# Fitting a Minibinder to a Charged and Greasy Surface

A surface that mixes greasy side chains, charges and exposed backbone poses a chemical problem: a binder must cover the hydrocarbon without leaving polar groups short of partners. Such a site was offered by a DUF2095 domain-containing protein from a Candidatus Bathyarchaeota archaeon, approached here with a 90-residue, three-helix minibinder.

Target sequence: MSKNGFMEFLESEAKKKPLKVEGRVNKKEVLKEAKLLANRITEEDVELIRNLWEDRDYDVIAIVLRKYGLEFKGIVYTEKLIKEFLRIVKKPEDS

Starting binder: MSGREAERREARELAEVDRMLVEILGEAREEVLRRNPDASERQVRLIRALQKRVIDLAIGYGVRGGKVSPEDMLEESAEVMMRLIAEILQ

In silico complex, binder last:
């Protein structure tokens, strides 16, 4: 039994939904989530993602995505997601 | 230090744990798969999906302010993952 309840949380939550074999990247879902992120995100966190993307810091990008309610769906999916997101919030013409 | 600066530092700290989780659980996954060469393609894919789910749940717990040390997060995530892998391989 975990002293802090983490193990119980993790095992319980991991079992709540059947595991699904990951399929191919759904391009419509990528676009949908990119738009959701663009609508939810603060301007400050847009810049954070830009900096993290320059370094391909996917692990930290995943943390920011989770902050806005988006699951990390793998590196390939996330690459497509961030590319689409950055296209939506492109910087040079928006300032 | 502002609240936004503290949030960024927390995010970077959790990202370091995320990288360690990816590495540690990935190594555990590969070792289990090496020891179970008869695992089906479906079982292998389910084990990879499990790893992703465990990492997402672990990091999400920390993002929501859950109290767990990085060391405990790593150790307990690995233990949960290994238990659930055993169920997939049964």
């Amino acid at each position: 039994m975990s002293k802090n309840g983490f193990m119980e949380f993790l095992e319980s939550e991991a079992k709540k939904k059947p595991l699904k074999v990951e399929g191919r990247v759904n391009k419509k879902e990528v676009l949908k989530e990119a738009k959701l992120l663009a609508n939810r995100i603060t301007e400050e966190d847009v810049e954070l993602i830009r900096n993290l993307w320059e370094d391909r810091d996917y692990d930290v990008i995943a943390i920011v995505l989770r902050k806005y309610g988006l699951e990390f769906k793998g590196i390939v999916y996330t690459e497509k997601l961030i590319k689409e997101f950055l296209r939506i919030v492109k910087k040079p013409e928006d300032s | 230090m502002s609240g936004r600066e503290a949030e960024r530092r927390e995010a970077r700290e959790l990202a370091e744990v995320d990288r360690m989780l990816v590495e540690i659980l990935g190594e555990a996954r590969e070792e289990v798969l090496r020891r179970n060469p008869d695992a089906s393609e479906r079982q292998v894919r389910l084990i990879r999906a499990l790893q992703k789910r465990v990492i997402d749940l672990a990091i999400g717990y920390g993002v929501r302010g859950g109290k767990v040390s990085p060391e405990d997060m790593l150790e307990e995530s690995a233990e949960v993952m290994m238990r659930l892998i055993a169920e997939i391989l049964q």

Nothing was measured in the laboratory; all structures and binding effects were computational predictions. Each round mutated the current lead, the best binder up to that point.

## The face formed by helices 2 and 3

Round 1 made Asp56Arg in helix 2, where the aspartate had no steady target contact. The mutation seemed to hurt predicted binding. No reliable pose emerged, though repulsion from the target's nearby Arg66 was a possible cause.

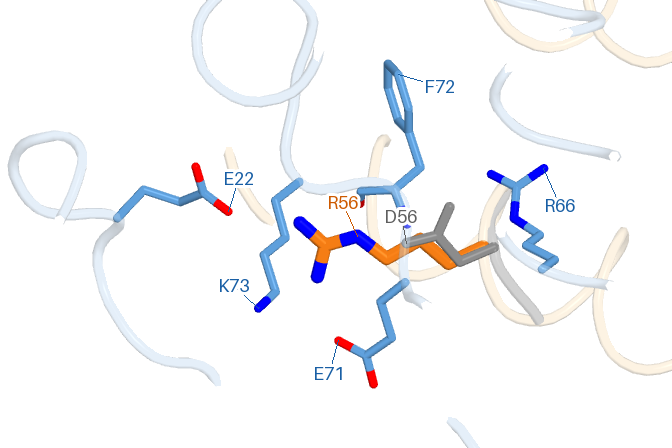
Asp56Arg overlaid on the earlier pose near target Arg66 and Glu71, with the old side chain gray, the new one orange and target residues blue. Only one of the repeated predictions is pictured each time, with dashes for its possible hydrogen bonds; the text goes by what most predictions agree on, which may be fewer bonds.

Round 2 tested Ser77Asp in helix 3, where serine grazed the target's Phe6 and Leu10. With it applied, modelled binding weakened sharply. The binder could not be placed confidently, perhaps because burying a charge beside hydrocarbon is costly.

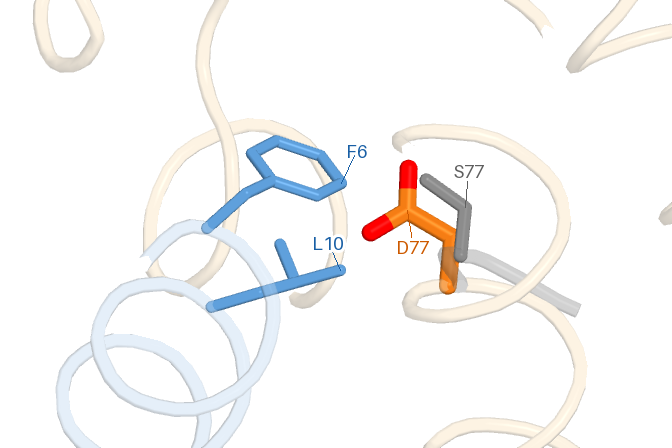
Ser77Asp overlaid on the earlier pose, with target Phe6 and Leu10.

Round 3 combined Arg53Met + Arg83Lys. Arg53 had hydrogen-bonded to the target's backbone at Ala14, Lys17 and Pro18, while Arg83 formed a salt bridge with its Glu11. In predicted binding, the pair was a large step backward, leaving no dependable pose. Methionine's side chain cannot donate those hydrogen bonds, but neither mutation was isolated.

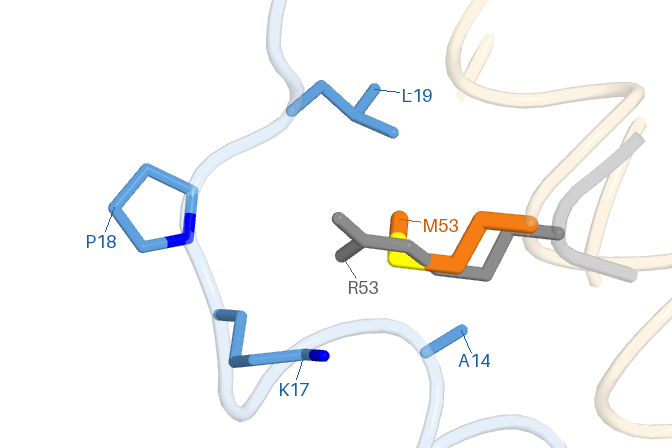
Arg53Met overlaid on the earlier pose, with target Ala14, Lys17, Pro18 and Leu19.

## Contacts across the three helices

Round 4 introduced Ala11Leu at a helix 1 position without steady target contact. It appeared to help predicted binding greatly and became the current lead. Leucine reached the target's Val60, and the binder's Arg8 gained salt bridges to target Asp55 and Asp57, although binder Glu7 now lay near the like-charged target Asp45. The larger hydrophobic side chain probably helped seat helix 1.

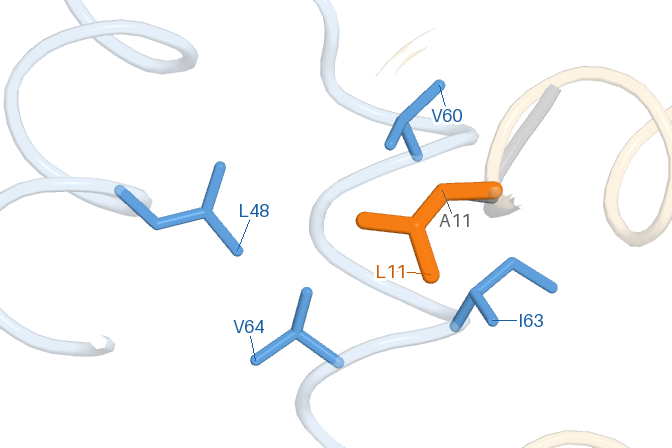
Ala11Leu with the old binder overlaid on the new pose, near target Leu48, Val60, Ile63 and Val64.

Round 5 tried Val63Ala in helix 2, where valine rested against the target's Ile63 and Lys67. Computed binding fell steeply. The pose became uncertain, so lost packing in this particular design was only a tentative explanation.

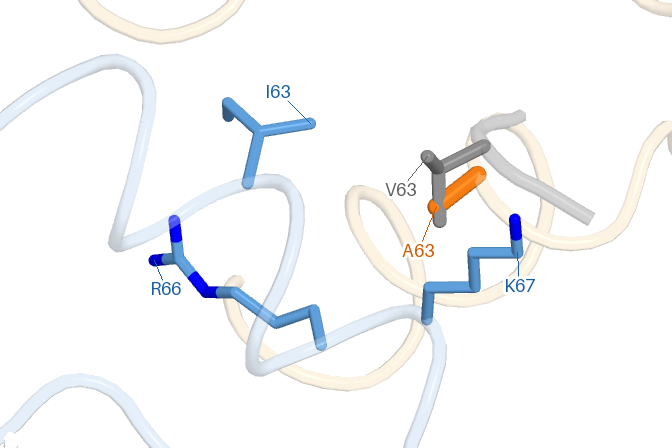
Val63Ala overlaid on the earlier pose, with target Ile63, Arg66 and Lys67.

Round 6 made Leu84Asp in helix 3, where leucine lay against the target's Lys15. This was a major predicted setback, and no trustworthy pose resulted. Despite the nearby positive charge, covering the lysine's hydrocarbon stem may have mattered more.

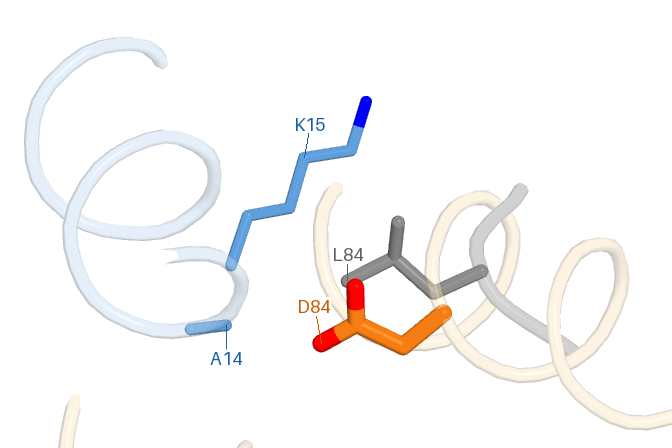
Leu84Asp overlaid on the earlier pose, with target Ala14 and Lys15.

Round 7 tested Arg53Glu, replacing the arginine that gripped the target's backbone. It seemed to hurt modelled binding. Glutamate formed a salt bridge with target Lys17 but sat near target Glu71, which lost its bridge to binder Lys52. The new ion pair apparently could not replace arginine's hydrogen bonds and packing.

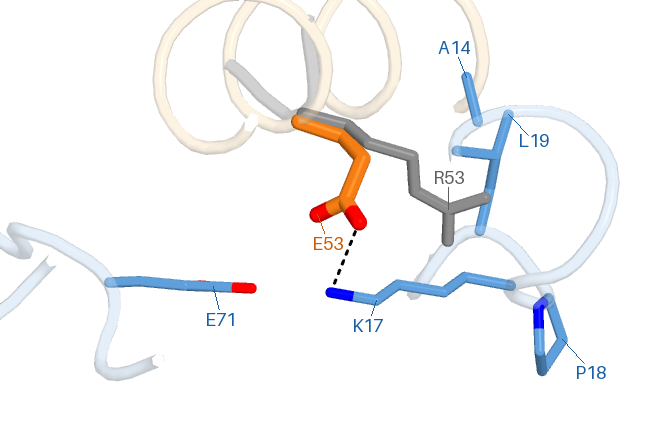
Arg53Glu with target Ala14, Lys17, Pro18, Leu19 and Glu71.

## Along helix 1

Round 8 introduced Ala15Val, where alanine touched the target's Asp59 and Ile63. Predicted binding strengthened, and the mutation was carried forward. Valine kept both contacts and added target Val60, plausibly filling space beside binder Leu11, although the bridge from binder Lys52 to target Glu71 disappeared.

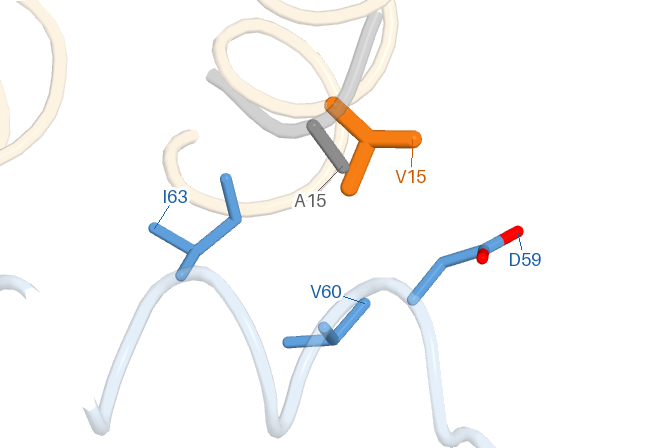
Ala15Val with target Asp59, Val60 and Ile63.

Round 9 tried Asp18Asn, altering a salt-bridge partner of the target's Arg66. Computed binding neither gained nor lost, so aspartate stayed. Asparagine hydrogen-bonded to the same arginine, suggesting that a neutral partner sufficed. Binder Arg8 also lost its bridge to target Asp57.

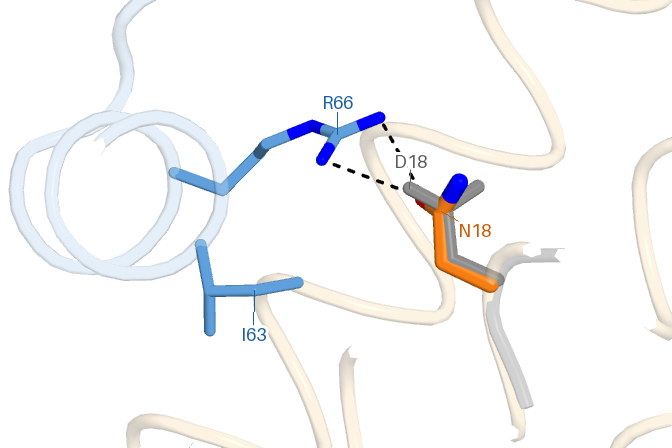
Asp18Asn with target Ile63 and Arg66.

Round 10 made Leu14Tyr, where leucine leaned on the target's Ile63. It seemed to help predicted binding and joined the current lead. Tyrosine touched the same residue; its ring may have covered more surface, but the contacts alone did not explain the gain.

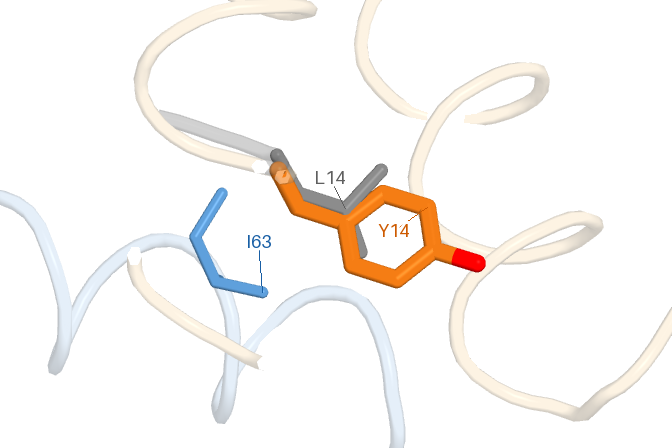
Leu14Tyr with target Ile63.

Round 11 tested Arg4His, where arginine only brushed the target's Asn51. Modelled binding persisted essentially unchanged, and arginine was retained. Histidine settled against target Glu47 and Leu48, contacts perhaps too peripheral to matter.

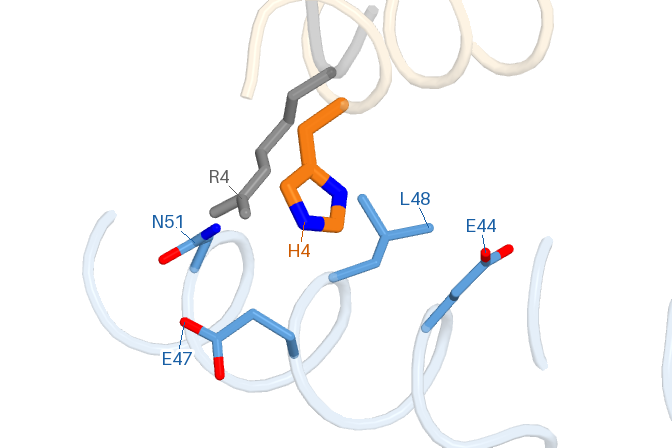
Arg4His with target Glu44, Glu47, Leu48 and Asn51.

## The target's Leu19 loop and Phe6 helix

Round 12 introduced Ala49Ile in helix 2, where alanine skimmed the target's Leu19 and Lys20. Predicted binding was level with the current lead, which stood. Isoleucine reached target Val21 while binder Arg53 lost its contact with target Leu19, possibly an even trade.

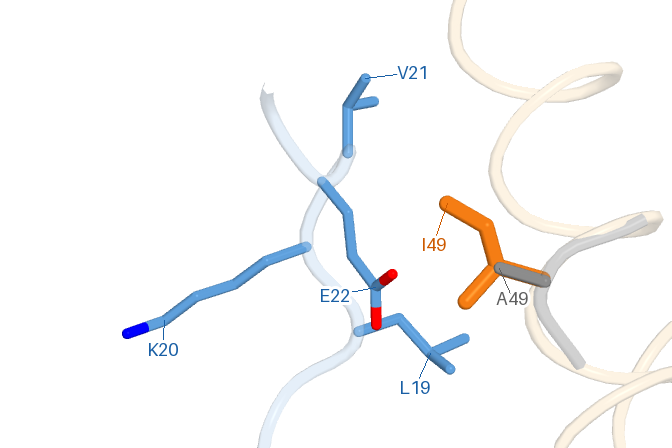
Ala49Ile with target Leu19, Lys20, Val21 and Glu22.

Round 13 tried Leu46Glu, where leucine covered the target's Leu19 and Val21. It seemed not to matter for computed binding and was set aside. Glutamate kept only the Leu19 contact, and binder Arg4 gained a hydrogen bond to the target's Glu44 backbone. This edge probably left the charge access to water.

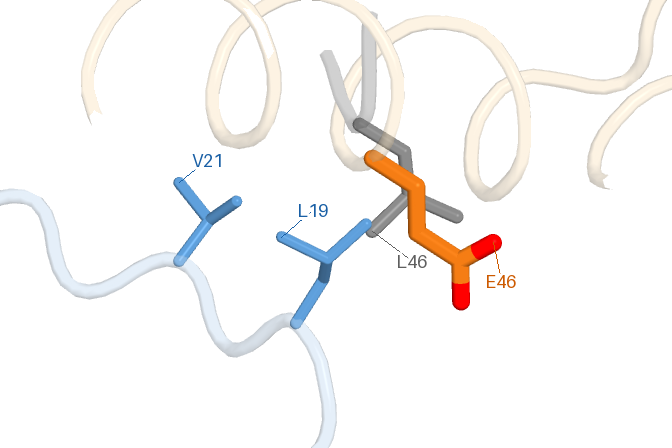
Leu46Glu with target Leu19 and Val21.

Round 14 made Val80Pro in helix 3, where valine nestled among the target's Met7, Leu10 and Glu11. Predicted binding weakened drastically, and no convincing pose remained. Proline lacks a backbone amide hydrogen and likely distorted the helix.

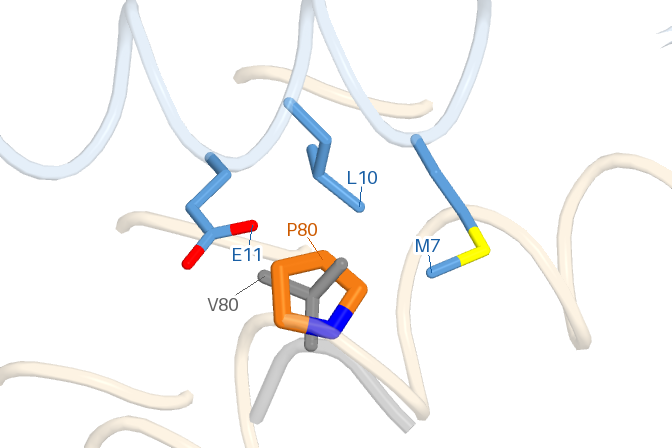
Val80Pro overlaid on the earlier pose, with target Met7, Leu10 and Glu11.

Round 15 tested Leu50Trp in helix 2, where leucine met the target's Leu19. Modelled binding was neither better nor worse, so leucine remained. Tryptophan added target Ala14 and binder Ala49 gained target Leu19, but binder Val80 lost target Met7. The bulk apparently just redistributed packing.

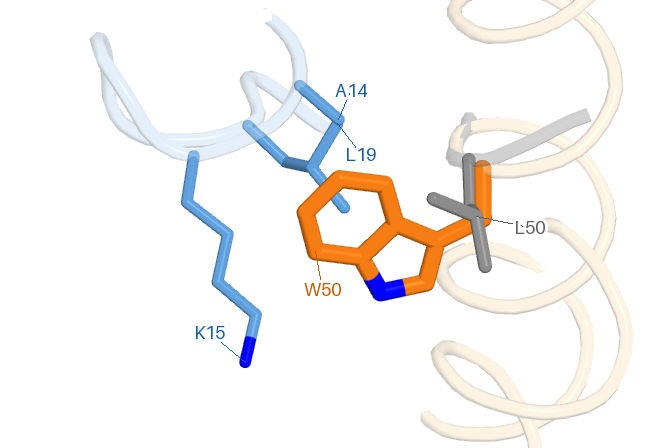
Leu50Trp with target Ala14, Lys15 and Leu19.

Round 16 introduced Ser77Val, revisiting the serine that lightly touched the target's Phe6 and Leu10. It seemed to hurt predicted binding badly, with no secure pose. Since both aspartate and valine fared poorly, limited room explained this position better than charge alone.

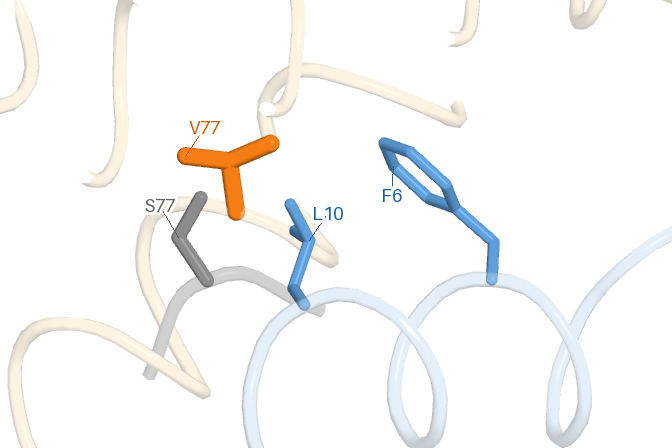
Ser77Val overlaid on the earlier pose, with target Phe6 and Leu10.

Round 17 combined Tyr61Glu + Leu84Phe. Tyr61 had lain against the target's Phe6 and Phe9 and hydrogen-bonded to its Asn4 backbone; Leu84 had touched its Lys15. Computed binding dropped heavily. Glu61 made no steady contact, Phe84 instead met target Lys3, Phe6 and Met7, and binder Arg53 lost target Ala14. The interface had apparently shifted, though neither mutation could be blamed individually.

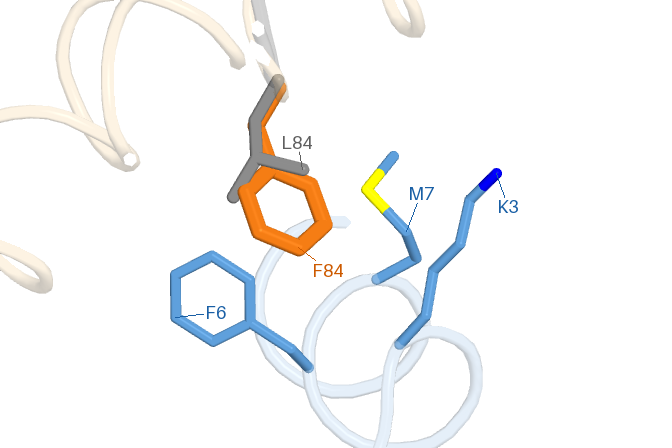
Leu84Phe with the old binder overlaid on the new pose, near target Lys3, Phe6 and Met7.

## Near the target's Asp45 and Lys67

Round 18 paired Glu7Gln + Val63Ala. Glu7 had sat near the target's like-charged Asp45, and Val63 against its Ile63 and Lys67. In predicted binding, the pair improved on the current lead and was kept. Gln7 hydrogen-bonded to target Asp45 and touched its Leu48, Ala63 retained only target Lys67, and the binder's own Lys67 backbone gained a hydrogen bond to target Asn4. Relieved repulsion was a plausible reason, but Glu7Gln was never tested alone. Val63Ala had fared badly in an earlier design, so its effect probably depended on context.

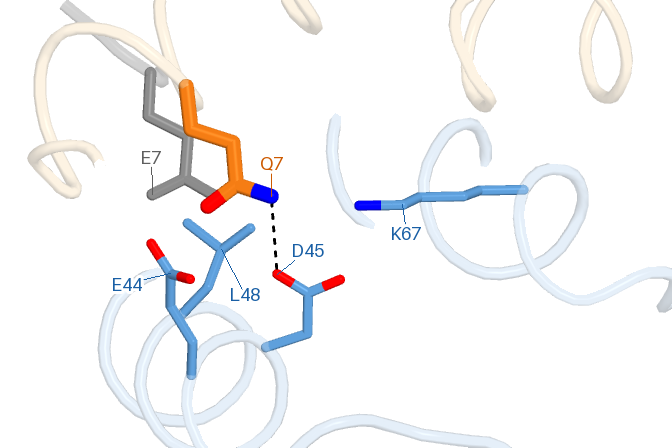
Glu7Gln with target Glu44, Asp45, Leu48 and Lys67.

## The whole interface

The best design came from round 18 and carried Glu7Gln + Ala11Leu + Leu14Tyr + Ala15Val + Val63Ala. It had a confidently modelled interface and was predicted to bind far better than the start.

Final binder: MSGREAQRRELREYVEVDRMLVEILGEAREEVLRRNPDASERQVRLIRALQKRVIDLAIGYGARGGKVSPEDMLEESAEVMMRLIAEILQ

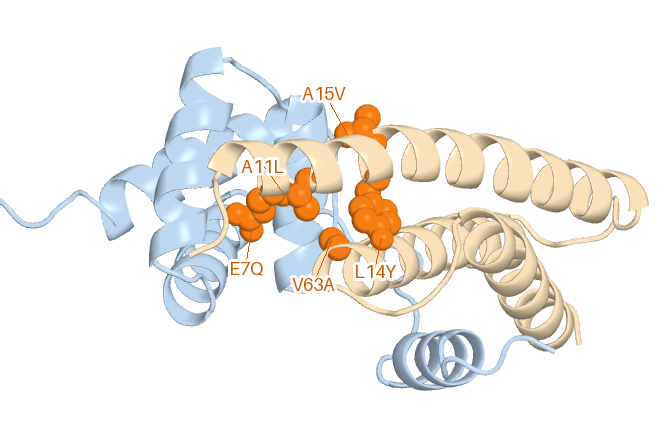
The final complex, with the target pale blue, the binder pale orange and side chains that differ from the start as orange spheres.

The predictions favored hydrophobic bulk on helix 1, with binder Leu11, Tyr14 and Val15 covering the target's Val60 and Ile63 patch. Around it, binder Arg8, Arg12 and Arg19 met target aspartates, while neutral Gln7 appeared to suit target Asp45.

On the other helices, the models favored arginine at binder position 53 for the target's exposed backbone, a small serine at 77, a helix-compatible hydrophobic residue at 80 and leucine at 84. Binder Tyr61 against target Phe6 and Phe9 also looked worth keeping, on less direct evidence. Binder positions 4, 18, 46, 49 and 50 tolerated the substitutions tried without benefit. The predictions argued against arginine at 56, acids at 53 or 84, larger side chains at 77 and proline at 80, and called for caution in shrinking 63 on its own.